# Variants of a minibinder against a MarR-type domain

The binder covers a mostly helical surface of an HTH marR-type domain-containing protein from Hyphomicrobiales, where nonpolar side chains lie among charged ones, alongside loops and a stretch of strand. All structures here are computed, and outcomes reflect predictions about the interface rather than measured affinities.

Target sequence: MSGEYDERFFPAVFKEVVGFHLRIAQEASFEAFGVMAGKANLKPGWYALLTILNEAGSMTPSELSKHCGRDRSTLTSTLKALAARELIQRERKSDDQRSYEVRLTAVGFDIQRRLHAIAIEHERRLDEILGQDKDMLLAMLRRIASRI

The starting 70-residue minibinder, which is the first baseline: ESEAERFFRAFRDTPQARRDFEQMLAVFRRERAEGNSHVDEEGLSPETATFEEFLDYAERNFFYEFLKRQ

Co-folded model of the target and the binder:
């Protein structure tokens, strides 16, 4: 099954629309990451969470929300899925009966370690595609995110 | 002797080492059954791995820093 980019199938009205091309590029990038990730069956956003937890050791969901920039509803759902696969676990804070911290399990760490290598290779492929234009692209993306 | 080697020499005799071994194998079995892992490609089979193989796997795969922080 080919995942090749083919402009012949794009409606003419969208060929000059920035948002259309942003979505296409994001989907292509996620697909390529997924192919390299193989049977790990993890969404790219889950890798970011596992990485944050690996760096911090443990965190409350409130702290994680701030680090990820995710709304609480989306984060709660992701944490529930990761916990169901036993990639993270909860630890109650000693003197706060209603708060807990999340940390990686040993398997969660092992998977994060493997995905880290994949993320490095994925970015290297983007470096090759973008060449000298990468810094300009990042500047444009940041400008859109900050001004719109 | 490296700090990692010293750590694992002490770690192997702790109850935590046995719990981590059993948990890792159980989760790996579930992940394999669901098609979510390439565990066999790393040489550690959840059906046949021994405790010694687990310790060797953990040492070879840089678990020292992770386990030290637990």
């Amino acid at each position: 099954m080919s995942g090749e980019y083919d402009e012949r199938f794009f409606p003419a009205v969208f060929k000059e629309v920035v948002g259309f091309h942003l979505r296409i590029a994001q989907e292509a990038s996620f697909e390529a990451f997924g192919v390299m990730a193989g049977k790990a069956n993890l969404k790219p956003g889950w890798y970011a969470l596992l990485t944050i937890l690996n760096e911090a050791g443990s965190m409350t969901p409130s702290e994680l929300s701030k680090h990820c920039g995710r709304d609480r509803s989306t984060l709660t759902s992701t944490l529930k899925a990761l916990a169901a696969r036993e990639l993270i676990q909860r630890e109650r804070k000693s003197d706060d009966q209603r708060s807990y911290e999340v940390r990686l399990t040993a398997v969660g760490f092992d998977i994060q370690r493997r995905l880290h290598a994949i993320a490095i290779e994925h970015e290297r492929r983007l470096d090759e595609i973008l060449g000298q234009d990468k810094d300009m692209l990042l500047a444009m993306l940041r400008r859109i995110a900050s001004r719109i | 002797e490296s700090e990692a080697e010293r750590f694992f020499r002490a770690f192997r005799d702790t109850p935590q080492a046995r719990r981590d071994f059993e948990q890792m194998l159980a989760v790996f079995r579930r992940e394999r059954a669901e098609g979510n892992s390439h565990v066999d490609e790393e040489g550690l089979s959840p059906e046949t791995a021994t405790f010694e193989e687990f310790l060797d796997y953990a040492e070879r795969n840089f678990f020292y820093e992770f386990l030290k922080r637990q």

## 1. F62->I

Binder F62 lies in a loop and grazes target F109. F62->I leaves the predicted hold on the target looser than the baseline's. The variant cannot be placed reliably, and so marginal a contact does not explain the loss.

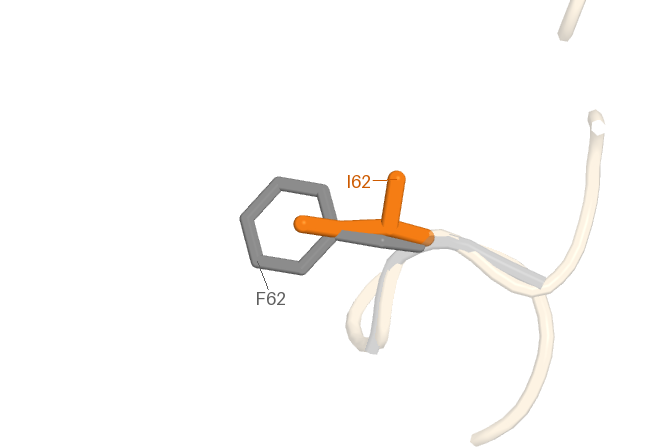
F62->I, with the old side chain gray and the new one orange; target residues, blue in close-ups, are too distant to appear here. Only one of the repeated predictions is pictured each time, with dashes for its possible hydrogen bonds; a bond that most other predictions lack is treated as absent in the text.

## 2. A58->M

Binder A58, in helix 4, has no lasting target contact. The A58->M form is predicted to perform better and becomes the baseline. M58 only brushes target A106, but binder D20 now meets A106, and binder Q23 hydrogen-bonds to target E86 and touches T105. Binder N36 leaves target R85. The longer side chain may help indirectly, by adjusting how helix 2 sits.

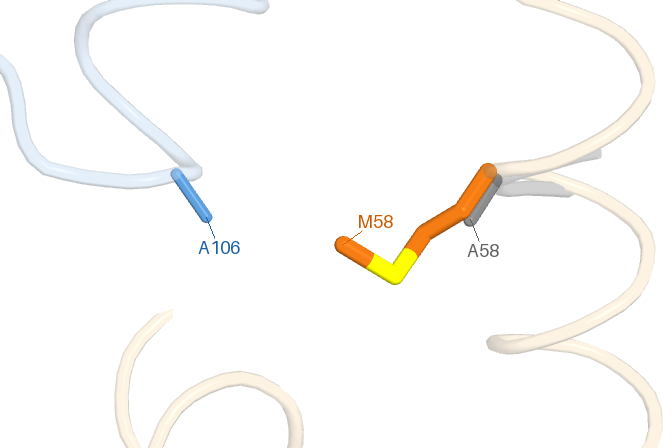
A58->M beside target A106.

## 3. E31->D

Binder E31, in helix 2, forms a salt bridge with target R85. The takeaway for E31->D is that predicted binding deteriorates sharply. D31 keeps the charge but scarcely reaches R85, probably because it is one methylene shorter.

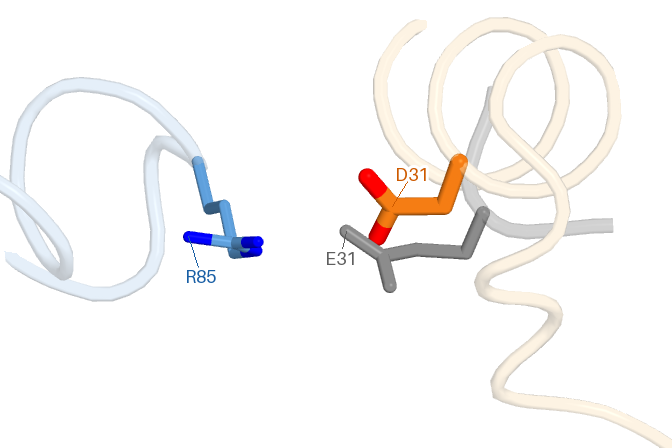
E31->D beside target R85.

## 4. D20->F + V27->Y + E31->Q + G35->Q

In binder helix 2, D20 rests on target A106, V27 on E86 and V107, and E31 pairs with R85. Binder loop residue G35 skims target K39. The consequence of these replacements is much worse predicted binding, with no dependable placement. Lost charge at position 31 or crowding by the new rings could contribute, but neither is isolated.

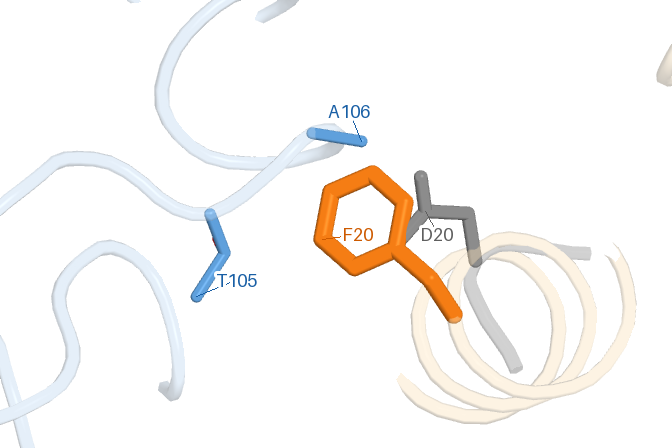
D20->F near target T105 and A106, with the variant overlaid on the baseline pose.

## 5. N61->Q

Binder N61, in helix 4, lies against target R113 and hydrogen-bonds to it. N61->Q leaves the modelled hold far looser, and the binding geometry is uncertain. The amide survives, so its extra reach may be what suits this site poorly.

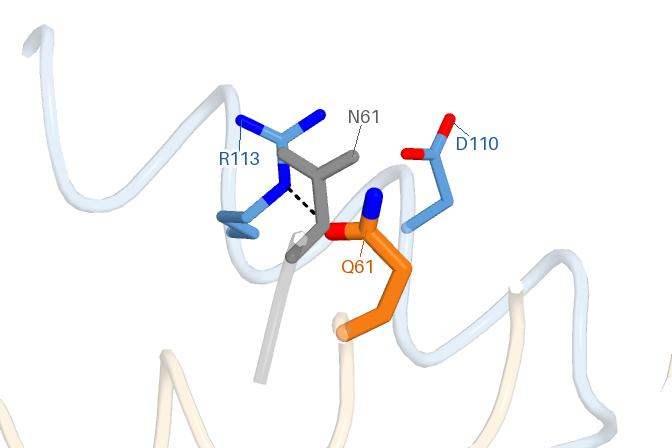
N61->Q with target D110 and R113.

## 6. Q23->E + M24->F + F66->I + R69->A

In binder helix 2, Q23 contacts target E86 and T105, while M24 covers A106 and V107. In binder helix 5, F66 spans target L104, T105, A106 and F109, and R69 hydrogen-bonds to N54. This form is predicted to perform far worse than the baseline. No trustworthy arrangement emerges. Repulsion between binder E23 and target E86 is one of several possible causes.

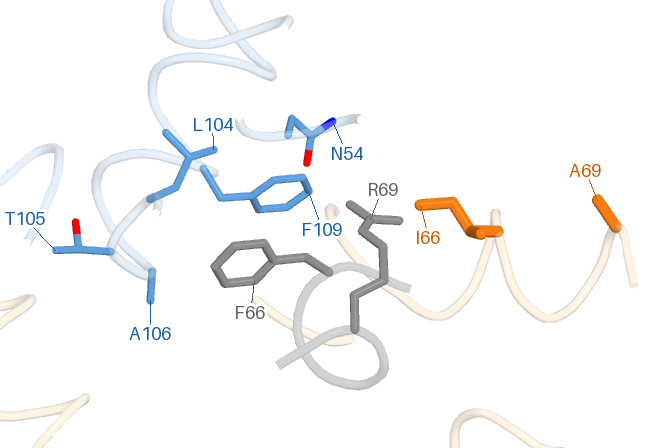
F66->I and R69->A overlaid on the baseline pose, with target N54, L104, T105, A106 and F109.

## 7. E31->R

This replacement reverses the charge of binder E31, the partner of target R85. For E31->R, the upshot is a steep fall in expected binding. The complex has no reliable model, plausibly because an attractive pair has become two neighboring positive charges.

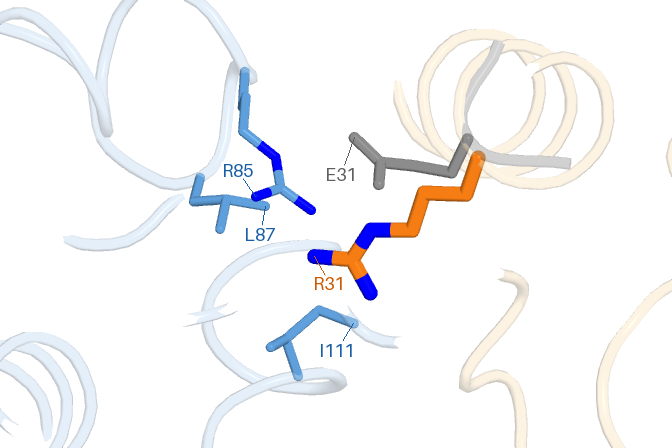
E31->R overlaid on the baseline pose, with target R85, L87 and I111.

## 8. F66->A

The ring of binder F66 covers target L104, T105, A106 and F109. As a result of F66->A, computed binding worsens greatly. The binder's position is unresolved, and a methyl group presumably leaves most of this patch uncovered.

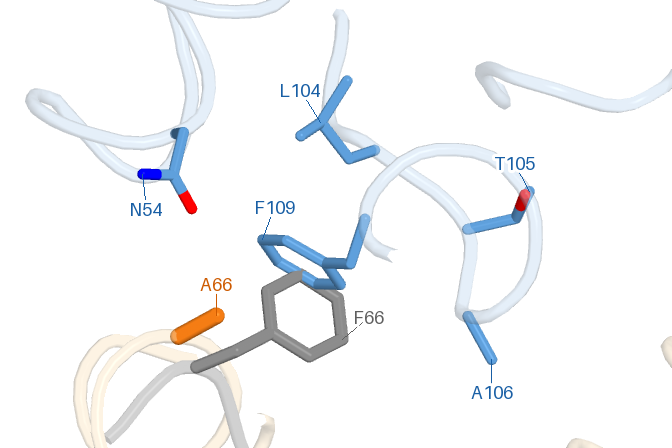
F66->A with target N54, L104, T105, A106 and F109.

## 9. V27->S

Binder V27, in helix 2, sits against target E86 and V107. V27->S leaves the predicted grip much looser, with no convincing docked structure. Small, polar serine probably cannot replace valine's nonpolar contact with V107.

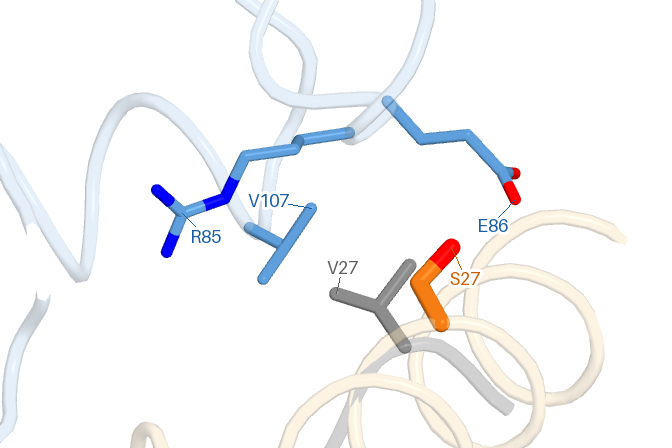
V27->S overlaid on the baseline pose, with target R85, E86 and V107.

## 10. N61->D

Binder N61 offers a neutral hydrogen-bonding partner to target R113. The N61->D form performs far worse than the baseline in prediction, and its placement is doubtful. Although aspartate could pair with arginine, nearby target D110 may repel it. Together with N61->Q, this suggests that both length and neutrality matter.

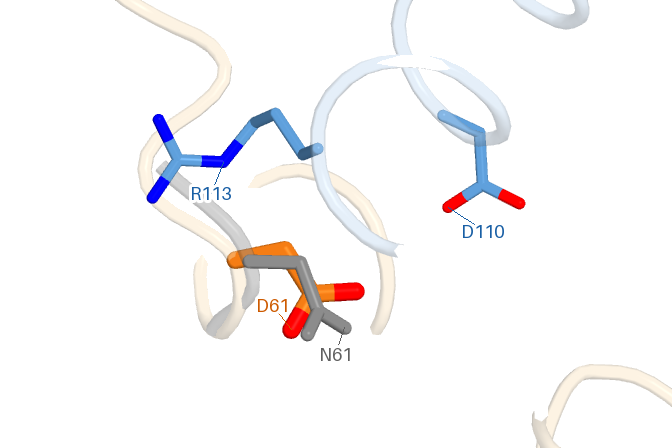
N61->D with target D110 and R113.

## 11. E42->T

Binder E42, in a loop, lightly touches target R114. The takeaway for E42->T is that predicted binding improves, and it joins the baseline. T42 only skims target D110 and R114. Binder H38 gains a backbone-to-backbone hydrogen bond with target K39, and binder F62 meets R113, while the D20 and Q23 contacts from variant 2 disappear. The benefit may come from a small resettling of the binder.

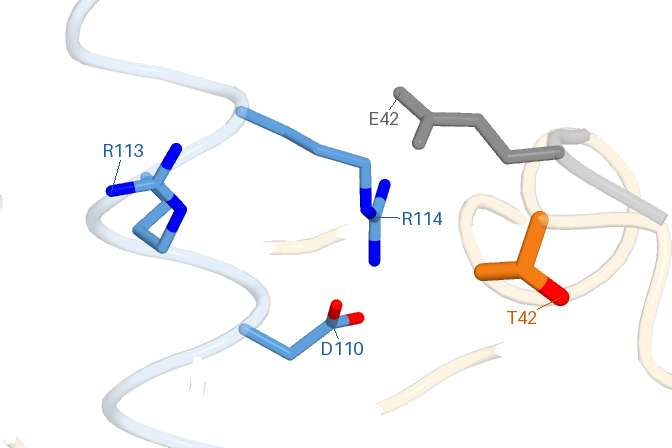
E42->T with target D110, R113 and R114.

## 12. F66->I

Binder F66 still spans target L104, T105, A106 and F109. The consequence of F66->I alone is much worse modelled binding. I66 keeps L104 and F109 but loses T105 and A106, and binder R69 loses a hydrogen bond to target N54. A branched aliphatic group apparently cannot match the ring's breadth.

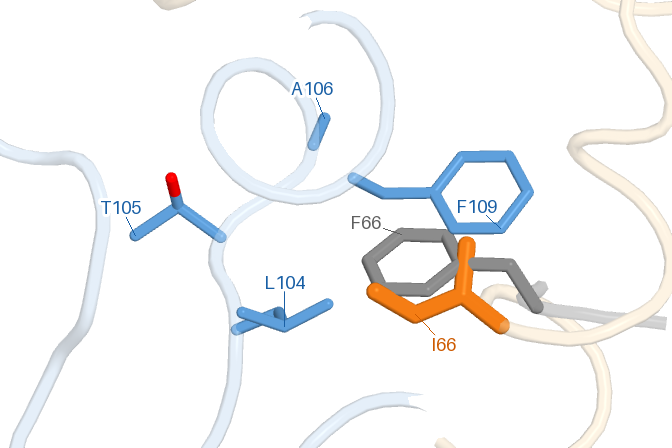
F66->I with target L104, T105, A106 and F109.

## 13. F28->Y

Binder F28, in helix 2, leans on target V107. F28->Y leaves the predicted hold tighter and is carried forward. Y28 retains V107 and hydrogen-bonds to target D110 and R114. The hydroxyl likely helps by reaching polar partners while the ring keeps its nonpolar contact. Elsewhere, binder M24 trades target A106 for D110, and binder N36 loses its hydrogen bond to target N41.

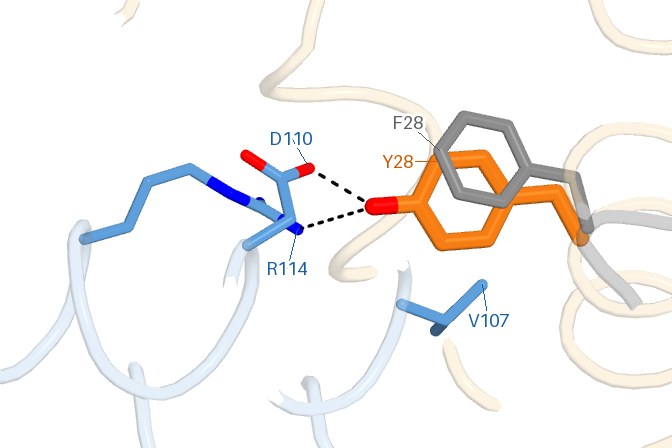
F28->Y with target V107, D110 and R114.

## 14. F66->L

Leucine now replaces binder F66 over target L104, T105, A106 and F109. The F66->L form is computed to perform far worse than the baseline. L66 merely grazes F109, the binder shifts, and its Y28 loses the hydrogen bond to target R114, among other rearrangements. Hydrophobicity alone again seems insufficient.

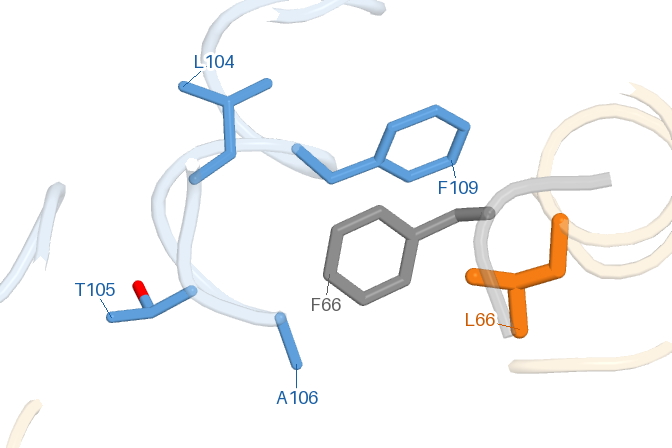
F66->L with target L104, T105, A106 and F109.

## 15. T42->E

Binder T42 makes glancing contact with target D110 and R114. On restoring glutamate, predicted binding holds about steady, and the baseline keeps T42. E42 forms salt bridges with target R113 and R114, and the binder's D20 and Q23 contacts return. However, binder H38 loses its backbone bond with target K39 and its contact with A40, and binder M24 leaves D110. These changes may cancel. The contrast with variant 11 suggests that threonine's advantage depends on context, since Y28 is now present.

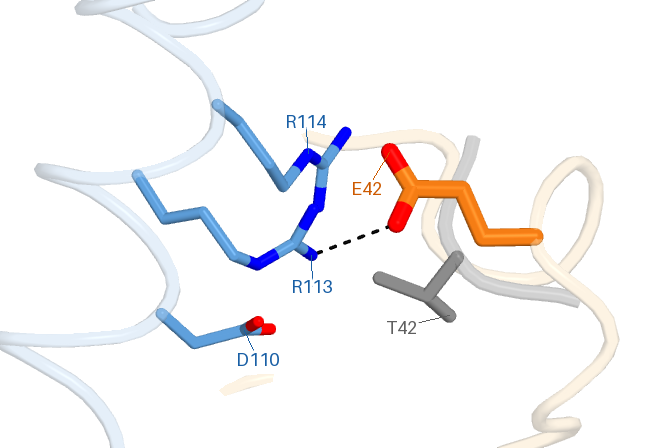
T42->E with target D110, R113 and R114.

## 16. A26->R + H38->F + S45->D + F62->G

Binder A26 (helix 2) and S45 (loop) have no persistent target contact, and F62 brushes target F109. Binder H38, in helix 3, touches target K39, A40 and I111 and hydrogen-bonds with K39 and R114. The combined effect is improved predicted binding, and all four enter the baseline.

R26 forms a salt bridge with target E86. F38 lies against target A40, R114, L115 and I118 and keeps its backbone bond to R114. D45 stays out of contact, and G62 remains marginal. Binder D20 and Q23 re-engage, while binder S37 and E41 lose their bonds to target K39. The new charge pair and nonpolar coverage are plausible contributors, but no replacement can be credited alone.

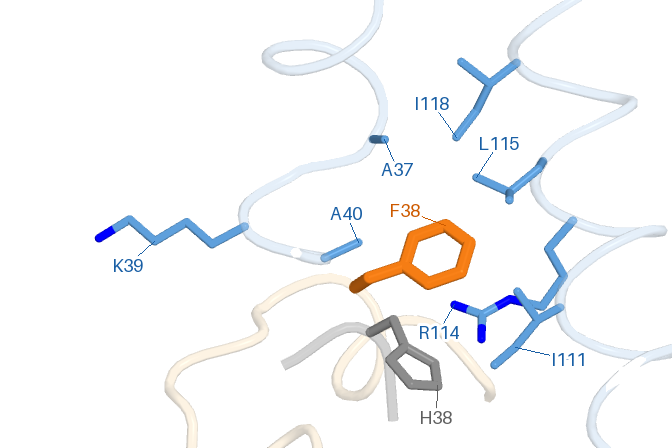
H38->F with target A37, K39, A40, I111, R114, L115 and I118.

## 17. R26->P + Y28->K + N36->S + F66->M

Binder R26 pairs with target E86, and binder Y28 contacts V107, I111, D110 and R114. Binder loop residue N36 meets target K39 and A40, while F66 covers its patch around L104 and F109. These replacements leave the expected hold far looser, with no well-defined complex. Proline may disrupt helix 2, and two aromatic rings are lost, but the effects cannot be separated.

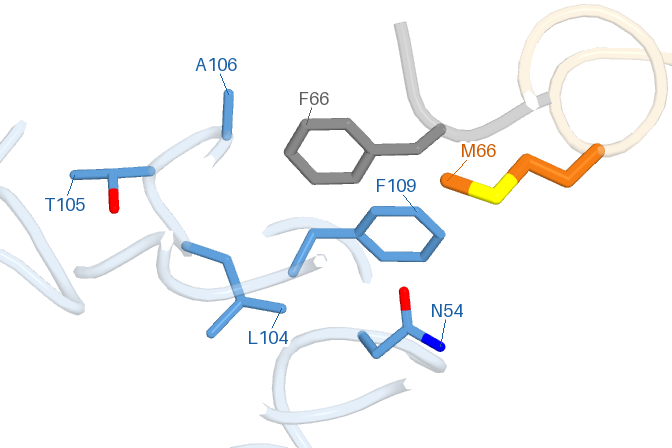
F66->M overlaid on the baseline pose, with target N54, L104, T105, A106 and F109.

## What the target wants from a binder

The best design is variant 16, predicted to bind far better than the start through a confidently modelled interface. It carries A26->R + F28->Y + H38->F + E42->T + S45->D + A58->M + F62->G.

Final sequence: ESEAERFFRAFRDTPQARRDFEQMLRVYRRERAEGNSFVDETGLDPETATFEEFLDYMERNGFYEFLKRQ

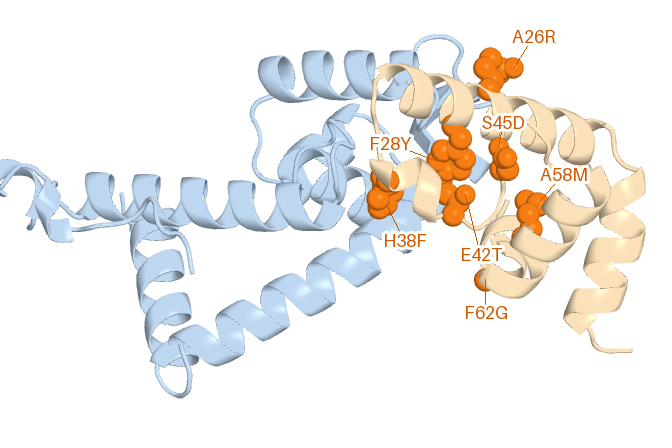
The final complex, with the target pale blue, the binder pale orange and side chains that differ from the start as orange spheres.

The predictions favor a nonpolar center, with binder F66 and F63 over target A106 and F109, and binder M24 and V27 against V107. At binder position 28 they prefer tyrosine, whose hydroxyl reaches target D110 and R114.

Around that center, they favor glutamate's reach and charge at position 31 for target R85, and asparagine's short, neutral amide at 61 for R113. Methionine at 58 appears to help indirectly. Arginine at 26, facing target E86, and phenylalanine at 38, near L115 and I118, are supported only as part of a group. Position 42 accepts threonine or glutamate once Y28 is present.

The predictions argue against alanine or branched aliphatic residues at 66, serine at 27, isoleucine at 62, a shortened or positive side chain at 31, and a lengthened or acidic one at 61.